Client: What surface of the target does the binder cover?

Consultant: The target is a BMC domain-containing protein from Atopobiaceae. Two helices of the minibinder lie across a largely hydrophobic face of its strands, bordered by a helix and loops. The structures and the changes in binding are all computed, and none is confirmed by measurement.

Client: Here is the target sequence: MSNSDADQGSVAVPSRDSADTQVAPAPPKGEGYDLSRGSMDDFGFVYEGKLHIRTEFVSGLQVTFAHILAHPNPWILEDLQLGPFPDPEKVALGLVNCMPVELLPVIVDLMAKSSNVDIQIADRFMGTIMLTGTFSAVRSAMQSSIAWLGTHISGISLPAEITTS

And here is the starting binder: DERFEKLIKEYNEYLDEFEKLIEYYKERGEYEEVRMVSLSMRIIEILFAIVRYNDLSEKEREEFLDLIKRYIEHLKNLVKQN

Predicted structure:
Amino acid sequence: MSNSDADQGSVAVPSRDSADTQVAPAPPKGEGYDLSRGSMDDFGFVYEGKLHIRTEFVSGLQVTFAHILAHPNPWILEDLQLGPFPDPEKVALGLVNCMPVELLPVIVDLMAKSSNVDIQIADRFMGTIMLTGTFSAVRSAMQSSIAWLGTHISGISLPAEITTS
Amino acid sequence: DERFEKLIKEYNEYLDEFEKLIEYYKERGEYEEVRMVSLSMRIIEILFAIVRYNDLSEKEREEFLDLIKRYIEHLKNLVKQN
């Protein structure tokens, strides 16, 4: 996810049609994907329980903000197709933005594993995540994900707090 | 404070152009771009519908305005390229 694209995604480039002209001989056999260093969909890799992101491709890693809308109108959320909700009066909406977009699948995975929330939007183009659940579940998912990022990703810029309105 | 309403007006002024952009990409079979533009418009509209701007602190206002501006400018740049 995420990034499947890029621009032409994980297979975005058309398959290369070797034209009739073939330069042969020295094929770089070891140039395939390494599970620890693969395509954009494999932006980072896990080693010894830590995520390692290759800094030569990405610098300025950041979660630019994290905010919770504690009491959005559930009928508006359903009209915007952010439902249905089992208990619409207890729905909070979490908003997170990350840069660059390659962080998005990491953050989505962390949030989905860490709390009982629904990831409603994961925008791999500009790095925005919207998640719903009870306020405590949304706060917990965001808090634990941000804490994990701060512990495991060297040099990441994180918001000082999760703001709420 | 007129900043939020100004962004709503700007977005509404460009709606026809954003919809034309979607149709342009559909006609070319560029479905990744269709998804990108459609999702960007959806995100802007969700933020306009649910953010209670007058209840936000100034820092929160600046963050939401910046996010919405970034989305709108992204779409406008795509329109300009086509």
């Amino acid at each position: 996810m995420s990034n499947s694209d890029a621009d032409q995604g994980s297979v975005a480039v058309p398959s290369r049609d070797s034209a009739d002209t073939q330069v042969a001989p020295a094929p770089p056999k070891g140039e395939g994907y390494d599970l620890s260093r693969g395509s954009m969909d494999d932006f980072g890799f896990v080693y010894e329980g830590k995520l390692h992101i290759r800094t030569e491709f990405v610098s300025g890693l950041q979660v630019t903000f994290a905010h919770i809308l504690a009491h959005p109108n559930p009928w508006i959320l359903e009209d915007l197709q952010l439902g249905p909700f089992p208990d619409p009066e207890k729905v909070a909406l979490g908003l997170v933005n990350c840069m660059p977009v390659e962080l998005l699948p990491v953050i989505v995975d962390l949030m989905a594993k860490s709390s009982n929330v629904d990831i409603q939007i994961a925008d791999r183009f500009m790095g925005t995540i919207m998640l719903t659940g009870t306020f405590s579940a949304v706060r917990s998912a965001m808090q634990s994900s941000i804490a994990w990022l701060g512990t495991h990703i060297s040099g990441i810029s994180l918001p000082a707090e999760i703001t709420t309105s | 404070d007129e900043r939020f309403e100004k962004l709503i007006k700007e977005y509404n002024e460009y709606l026809d152009e954003f919809e034309k952009l979607i149709e342009y990409y559909k006609e070319r079979g560029e479905y990744e771009e269709v998804r990108m533009v459609s999702l960007s418009m959806r995100i802007i509209e969700i933020l306009f519908a649910i953010v209670r701007y007058n209840d936000l602190s100034e820092k929160e206002r600046e963050e939401f305005l910046d996010l919405i501006k970034r989305y709108i400018e992204h779409l406008k740049n795509l329109v300009k390229q086509n």

Each step makes swaps in the parent, the best binder so far. What does arginine 35 to alanine do in helix 2?

Consultant: It comes out far behind in the prediction. The binder's Arg35 sits near the target's Arg124, so removing a like charge looks attractive, yet the variant has no reliable placement. The contacts don't explain this, and the parent stays.

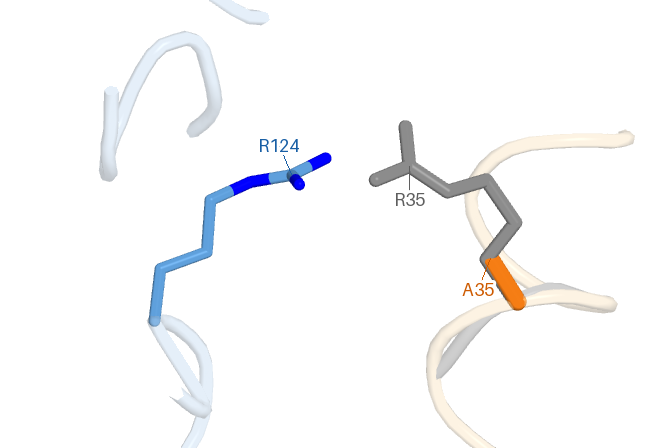
Arginine 35 to alanine beside the target's Arg124, with the old side chain gray, the new one orange and target residues blue. The close-ups each come from a single predicted structure, whose polar contacts are dashed; a bond that most other predictions lack is treated as absent in the text.

Client: What about leucine 47 to phenylalanine, glutamate 60 to asparagine and tyrosine 71 to phenylalanine together?

Consultant: The trio is computed to be strongly unfavorable and is dropped. In the parent, Leu47 on helix 2 rests against the target's Leu95 and Met130. On helix 3, Glu60 meets the target's His67 and Thr163, and Tyr71 hydrogen-bonds to its Asp123 and Thr128. With no dependable model of the new complex, the blame can't be divided.

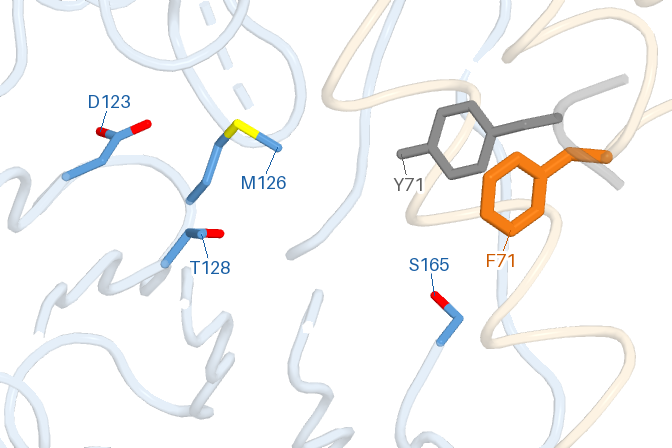
Tyrosine 71 to phenylalanine, with the target's Asp123, Met126, Thr128 and Ser165.

Client: And tyrosine 71 to phenylalanine alone?

Consultant: That is predicted to bind much worse, again without a trustworthy placement, so Tyr71 stays. Phenylalanine keeps the ring that lies against the target's Met126 but lacks the hydroxyl that bonds to its Asp123 and Thr128. Those bonds probably anchor helix 3, and this swap could account for the previous loss by itself.

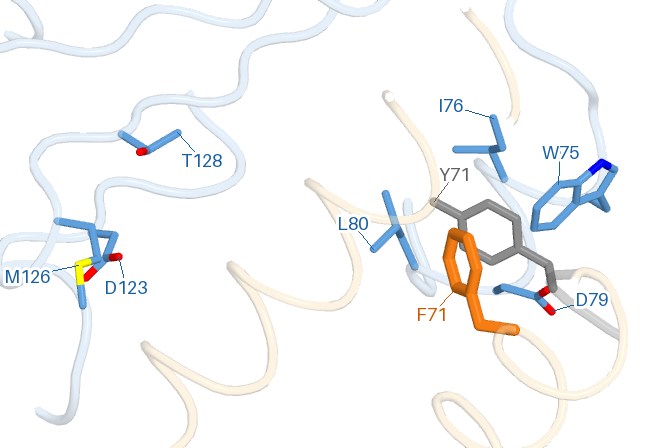
Tyrosine 71 to phenylalanine, with target residues including Asp123, Met126 and Thr128.

Client: How do methionine 36 to tyrosine and phenylalanine 64 to aspartate fare?

Consultant: They fall far behind in the prediction and are discarded. On helix 2, Met36 touches the target's Phe125, whereas Tyr36 finds no lasting partner. On helix 3, Phe64 covers the target's His67 and Leu95. The variant binder sits differently, with Asp64 near the target's Asp109 and salt-bridged to its Lys113. A charge may be ill suited to the hydrophobic patch, though neither swap is isolated.

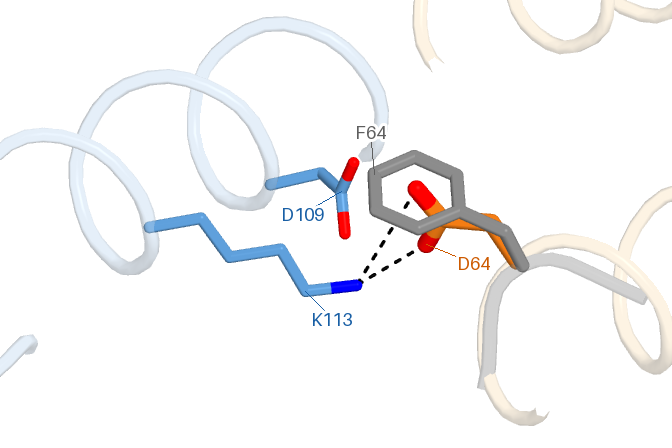
Phenylalanine 64 to aspartate, with the target's Asp109 and Lys113.

Client: Suppose we take glutamate 32 to phenylalanine with phenylalanine 64 to isoleucine?

Consultant: This pair is predicted to bind better and becomes the parent. On helix 2, Phe32 gives up glutamate's salt bridge to the target's Arg124 but stays against its Phe125, plausibly a good aromatic match. Ile64 keeps the target's Leu95 and lets go of its His67. The binder shifts: its Tyr53 reaches the target's Trp75, its Asn54 reaches Leu69 and its Glu60 bonds to His67, while its Ile50 leaves Leu93. Neither swap can take sole credit.

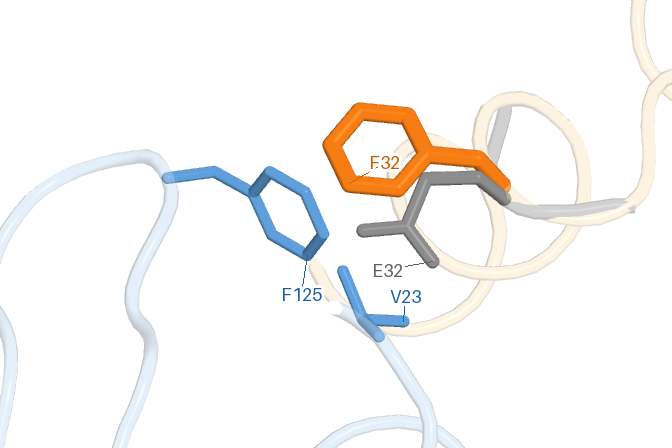
Glutamate 32 to phenylalanine, with the target's Val23 and Phe125.

Client: What happens with asparagine 54 to glutamate, in the loop after helix 2?

Consultant: It comes out ahead in the prediction and is carried forward. Asn54 touches only the target's Leu69. With the binder shifted, Glu54 also lies against the target's Pro72 and Ile76 and hydrogen-bonds to the backbone of its Asn73. The extra length probably lets the carbon stem pack while the carboxylate reaches that loop.

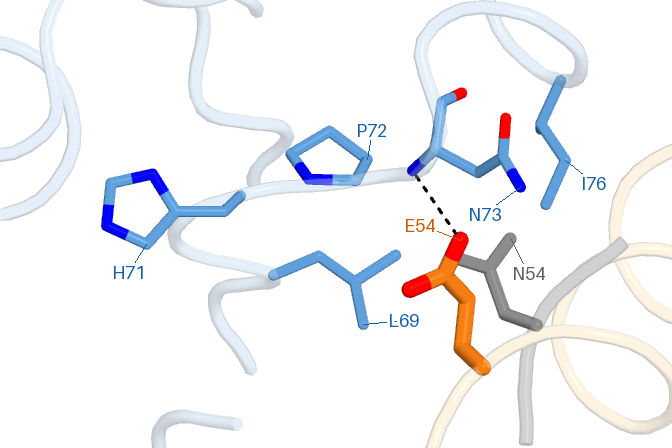
Asparagine 54 to glutamate, with the target's Leu69, His71, Pro72, Asn73 and Ile76.

Client: How about leucine 39 to isoleucine, isoleucine 43 to leucine and leucine 67 to glutamine?

Consultant: Together they are predicted to be very harmful, and the parent stands. On helix 2, Leu39 contacts the target's Asp123 and Phe125, and Ile43 its Ile121, Asp123 and Thr128. On helix 3, Leu67 meets the target's Phe65 and Asn97. The variant can't be placed reliably. Altered branching or added polarity might spoil this central packing.

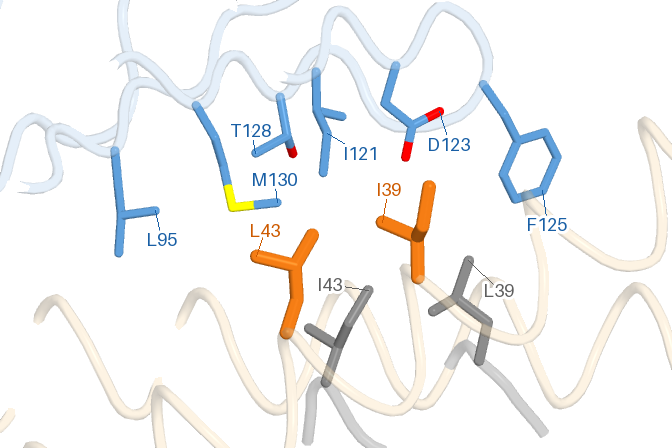
Isoleucine 43 to leucine and leucine 39 to isoleucine, with target residues including Ile121, Asp123, Phe125 and Thr128.

Client: And alanine 49 to isoleucine, aspartate 55 to threonine and arginine 70 to leucine?

Consultant: The set is computed to be highly unfavorable and is not kept, despite some added packing. Ile49 on helix 2 meets the target's Ile76 and Asp79, and Thr55 in the loop meets its Ser165, where the old residues make only glancing contact. But on helix 3, Leu70 trades arginine's hydrogen bond to the target's Asn97 and contact with Met99 for contact with Met126. The binder shifts, and its Arg42 loses a bond to the backbone of the target's Gln81. The lost bonds may outweigh the packing.

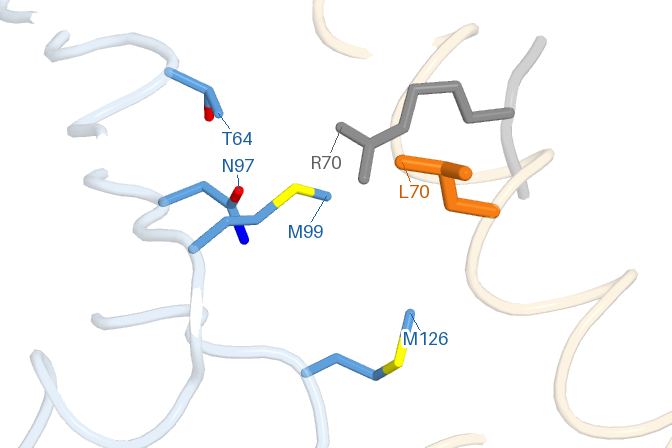
Arginine 70 to leucine, with the target's Thr64, Asn97, Met99 and Met126.

Client: What of methionine 36 to valine, leucine 39 to histidine and arginine 70 to tryptophan?

Consultant: Predicted binding is much worse, so the parent remains. Val36 still touches the target's Phe125, but His39 loses that ring and keeps only Asp123. Trp70 lies against the target's Met99 and Met126 without bonding to Asn97, and the binder's Arg42 again lets go of the target's Gln81. The same bonds may matter here, but the swaps are confounded.

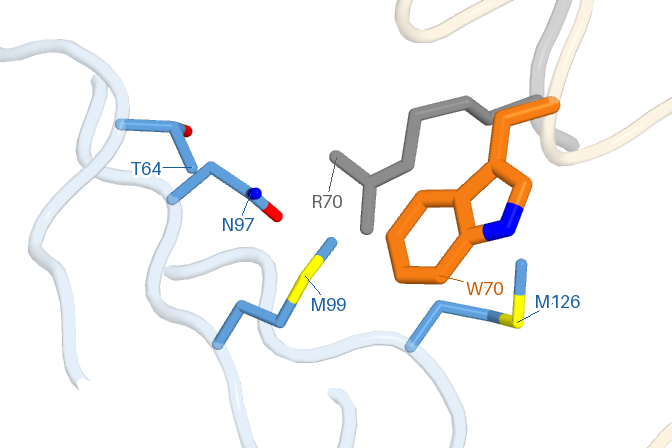
Arginine 70 to tryptophan, with the target's Thr64, Asn97, Met99 and Met126.

Client: What does leucine 67 to tyrosine do?

Consultant: It lands far behind in the prediction, and Leu67 stays. Tyrosine keeps leucine's contacts with the target's Phe65 and Asn97 and adds hydrogen bonds to Thr64 and Asn97. However, the binder moves: its Arg42 loses the target's Gln81, its Glu54 loses Pro72 and its Glu63 loses Phe65. The larger ring seems to gain local bonds at the expense of the wider fit.

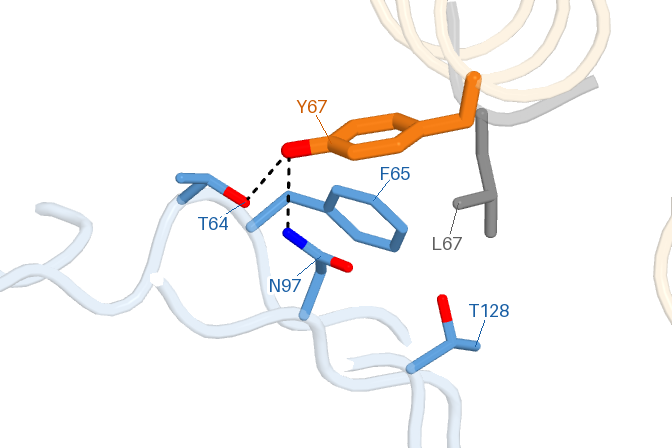
Leucine 67 to tyrosine, with the target's Thr64, Phe65, Asn97 and Thr128.

Client: How do arginine 35 to glutamate, methionine 36 to glutamate and isoleucine 64 to tyrosine turn out?

Consultant: They are predicted to be helpful, and all three enter the parent. Glu35 settles against the target's Phe125, which Arg35 only grazes, and Glu36 keeps methionine's contact with that ring. Ile64 by now hardly reaches the target's Phe65 and Leu95, whereas Tyr64 covers both, plus His67, to which it hydrogen-bonds. As the binder shifts, its Glu60 gains a bond to the target's Ser165 and its Leu47 leaves Met130. Fuller packing at 64 and negative charge near the target's Arg124 could both contribute.

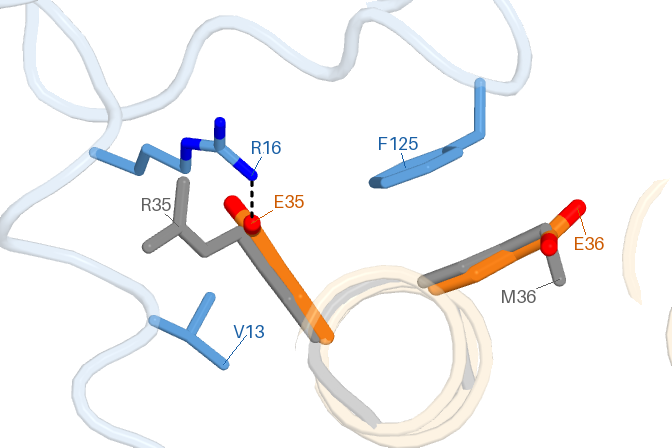
Arginine 35 to glutamate and methionine 36 to glutamate, with the target's Val13, Arg16 and Phe125.

Client: And glutamate 36 to aspartate?

Consultant: That swap is computed to be very unfavorable and is left out. Asp36 touches the target's Ile121 instead of Phe125, and the binder takes up a different placement. Since the charge is unchanged, shorter reach or aspartate's weaker preference for helices is the likelier cause.

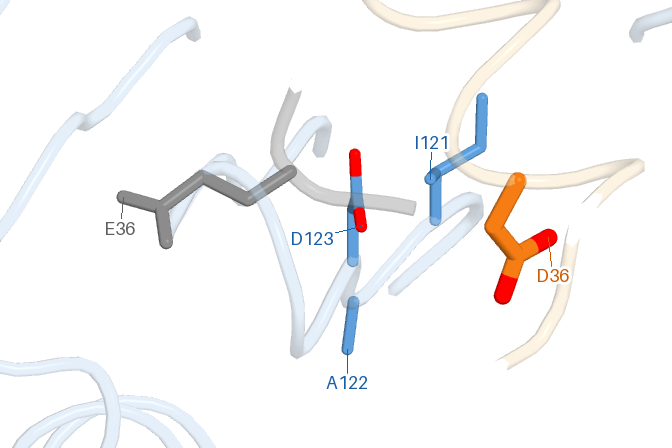
Glutamate 36 to aspartate, with the target's Ile121, Ala122 and Asp123.

Client: What about leucine 39 to isoleucine by itself?

Consultant: It is predicted to be harmless but no gain, so Leu39 remains. Despite a shift, isoleucine meets the same target residues, Asp123 and Phe125. This suggests that the earlier loss involving Ile39 owes more to Leu43 or Gln67, although the parent differs.

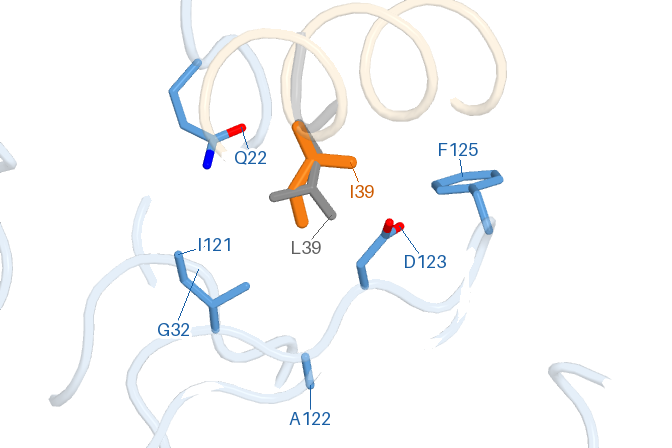
Leucine 39 to isoleucine, with target residues including Asp123 and Phe125.

Client: How about tyrosine 31 to phenylalanine, glutamate 54 to arginine and arginine 70 to tyrosine?

Consultant: That variant is predicted to bind far worse and is set aside. Position 31, on helix 2, has no stable contact either way. Arg54 loses glutamate's packing and its bonds to the target's Asn73, while Tyr70 loses the target's Asn97 and Met99. Giving up both polar anchors is a plausible cause.

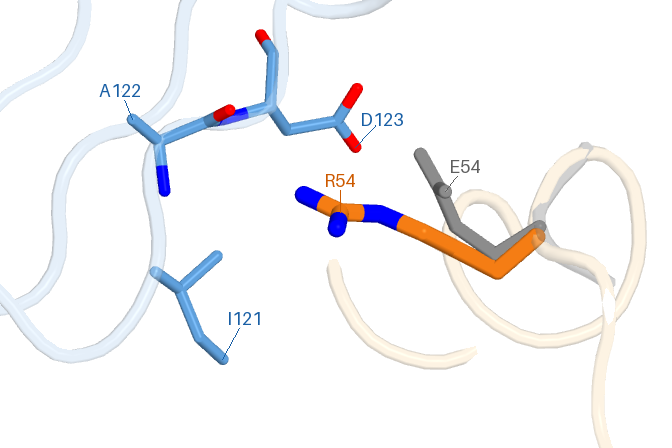
Glutamate 54 to arginine, with the target's Ile121, Ala122 and Asp123.

Client: And glutamate 60 to valine?

Consultant: It comes out about level in the prediction, and Glu60 is retained. Valine still rests on the target's His67 and Thr163 but cannot bond to its Ser165, and the binder's Ile50 slips off the target's Leu95. That hydrogen bond appears dispensable.

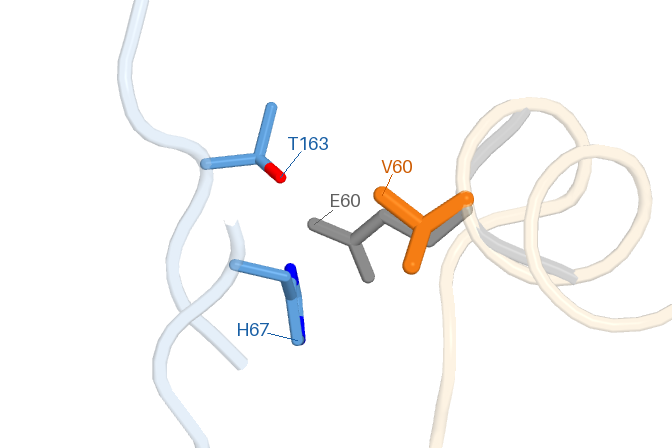
Glutamate 60 to valine, with the target's His67 and Thr163.

Client: Which design is best overall?

Consultant: The one carrying Phe32, Glu35, Glu36, Glu54 and Tyr64. It is predicted to bind far better than the start, with a confidently modelled interface.

Its sequence is: DERFEKLIKEYNEYLDEFEKLIEYYKERGEYFEVEEVSLSMRIIEILFAIVRYEDLSEKEREEYLDLIKRYIEHLKNLVKQN

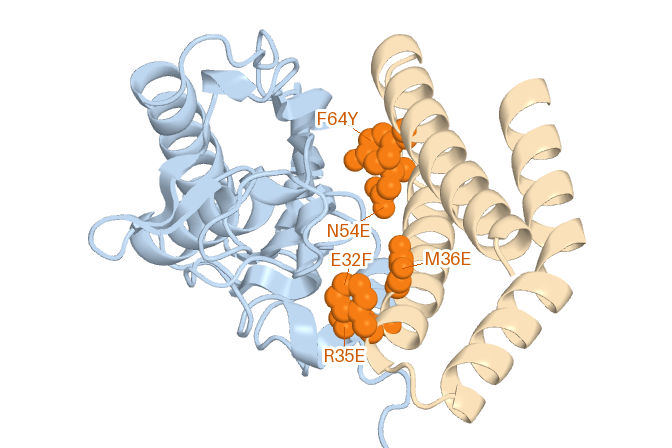
The whole final complex, with the target pale blue, the binder pale orange and side chains that differ from the start as orange spheres.

Client: So what does this target want from a binder?

Consultant: The predictions favor a hydrophobic center held by polar anchors. The binder's Ile43, Ile46 and Ile50 cover the target's Ile121, Met130, Leu80, Leu69 and Leu95. Around the target's Phe125, they favor Phe32, Glu35 and Glu36 in combination, with leucine or isoleucine at 39. Tyr64 and Leu67 suit the patch around the target's Phe65.

The best-supported anchors are the binder's Tyr71, whose hydroxyl bonds to the target's Asp123 and Thr128, and its Glu54, at the target's Asn73 loop. Arg70, bonded to the target's Asn97, looks worth keeping, though it is never changed alone. Position 60 accepts glutamate or valine.

The predictions argue against alanine at 35, aspartate at 36, tyrosine at 67 and phenylalanine at 71, and less directly against a charge at 64 or arginine at 54. They favor added contacts that leave the rest of the fit largely intact.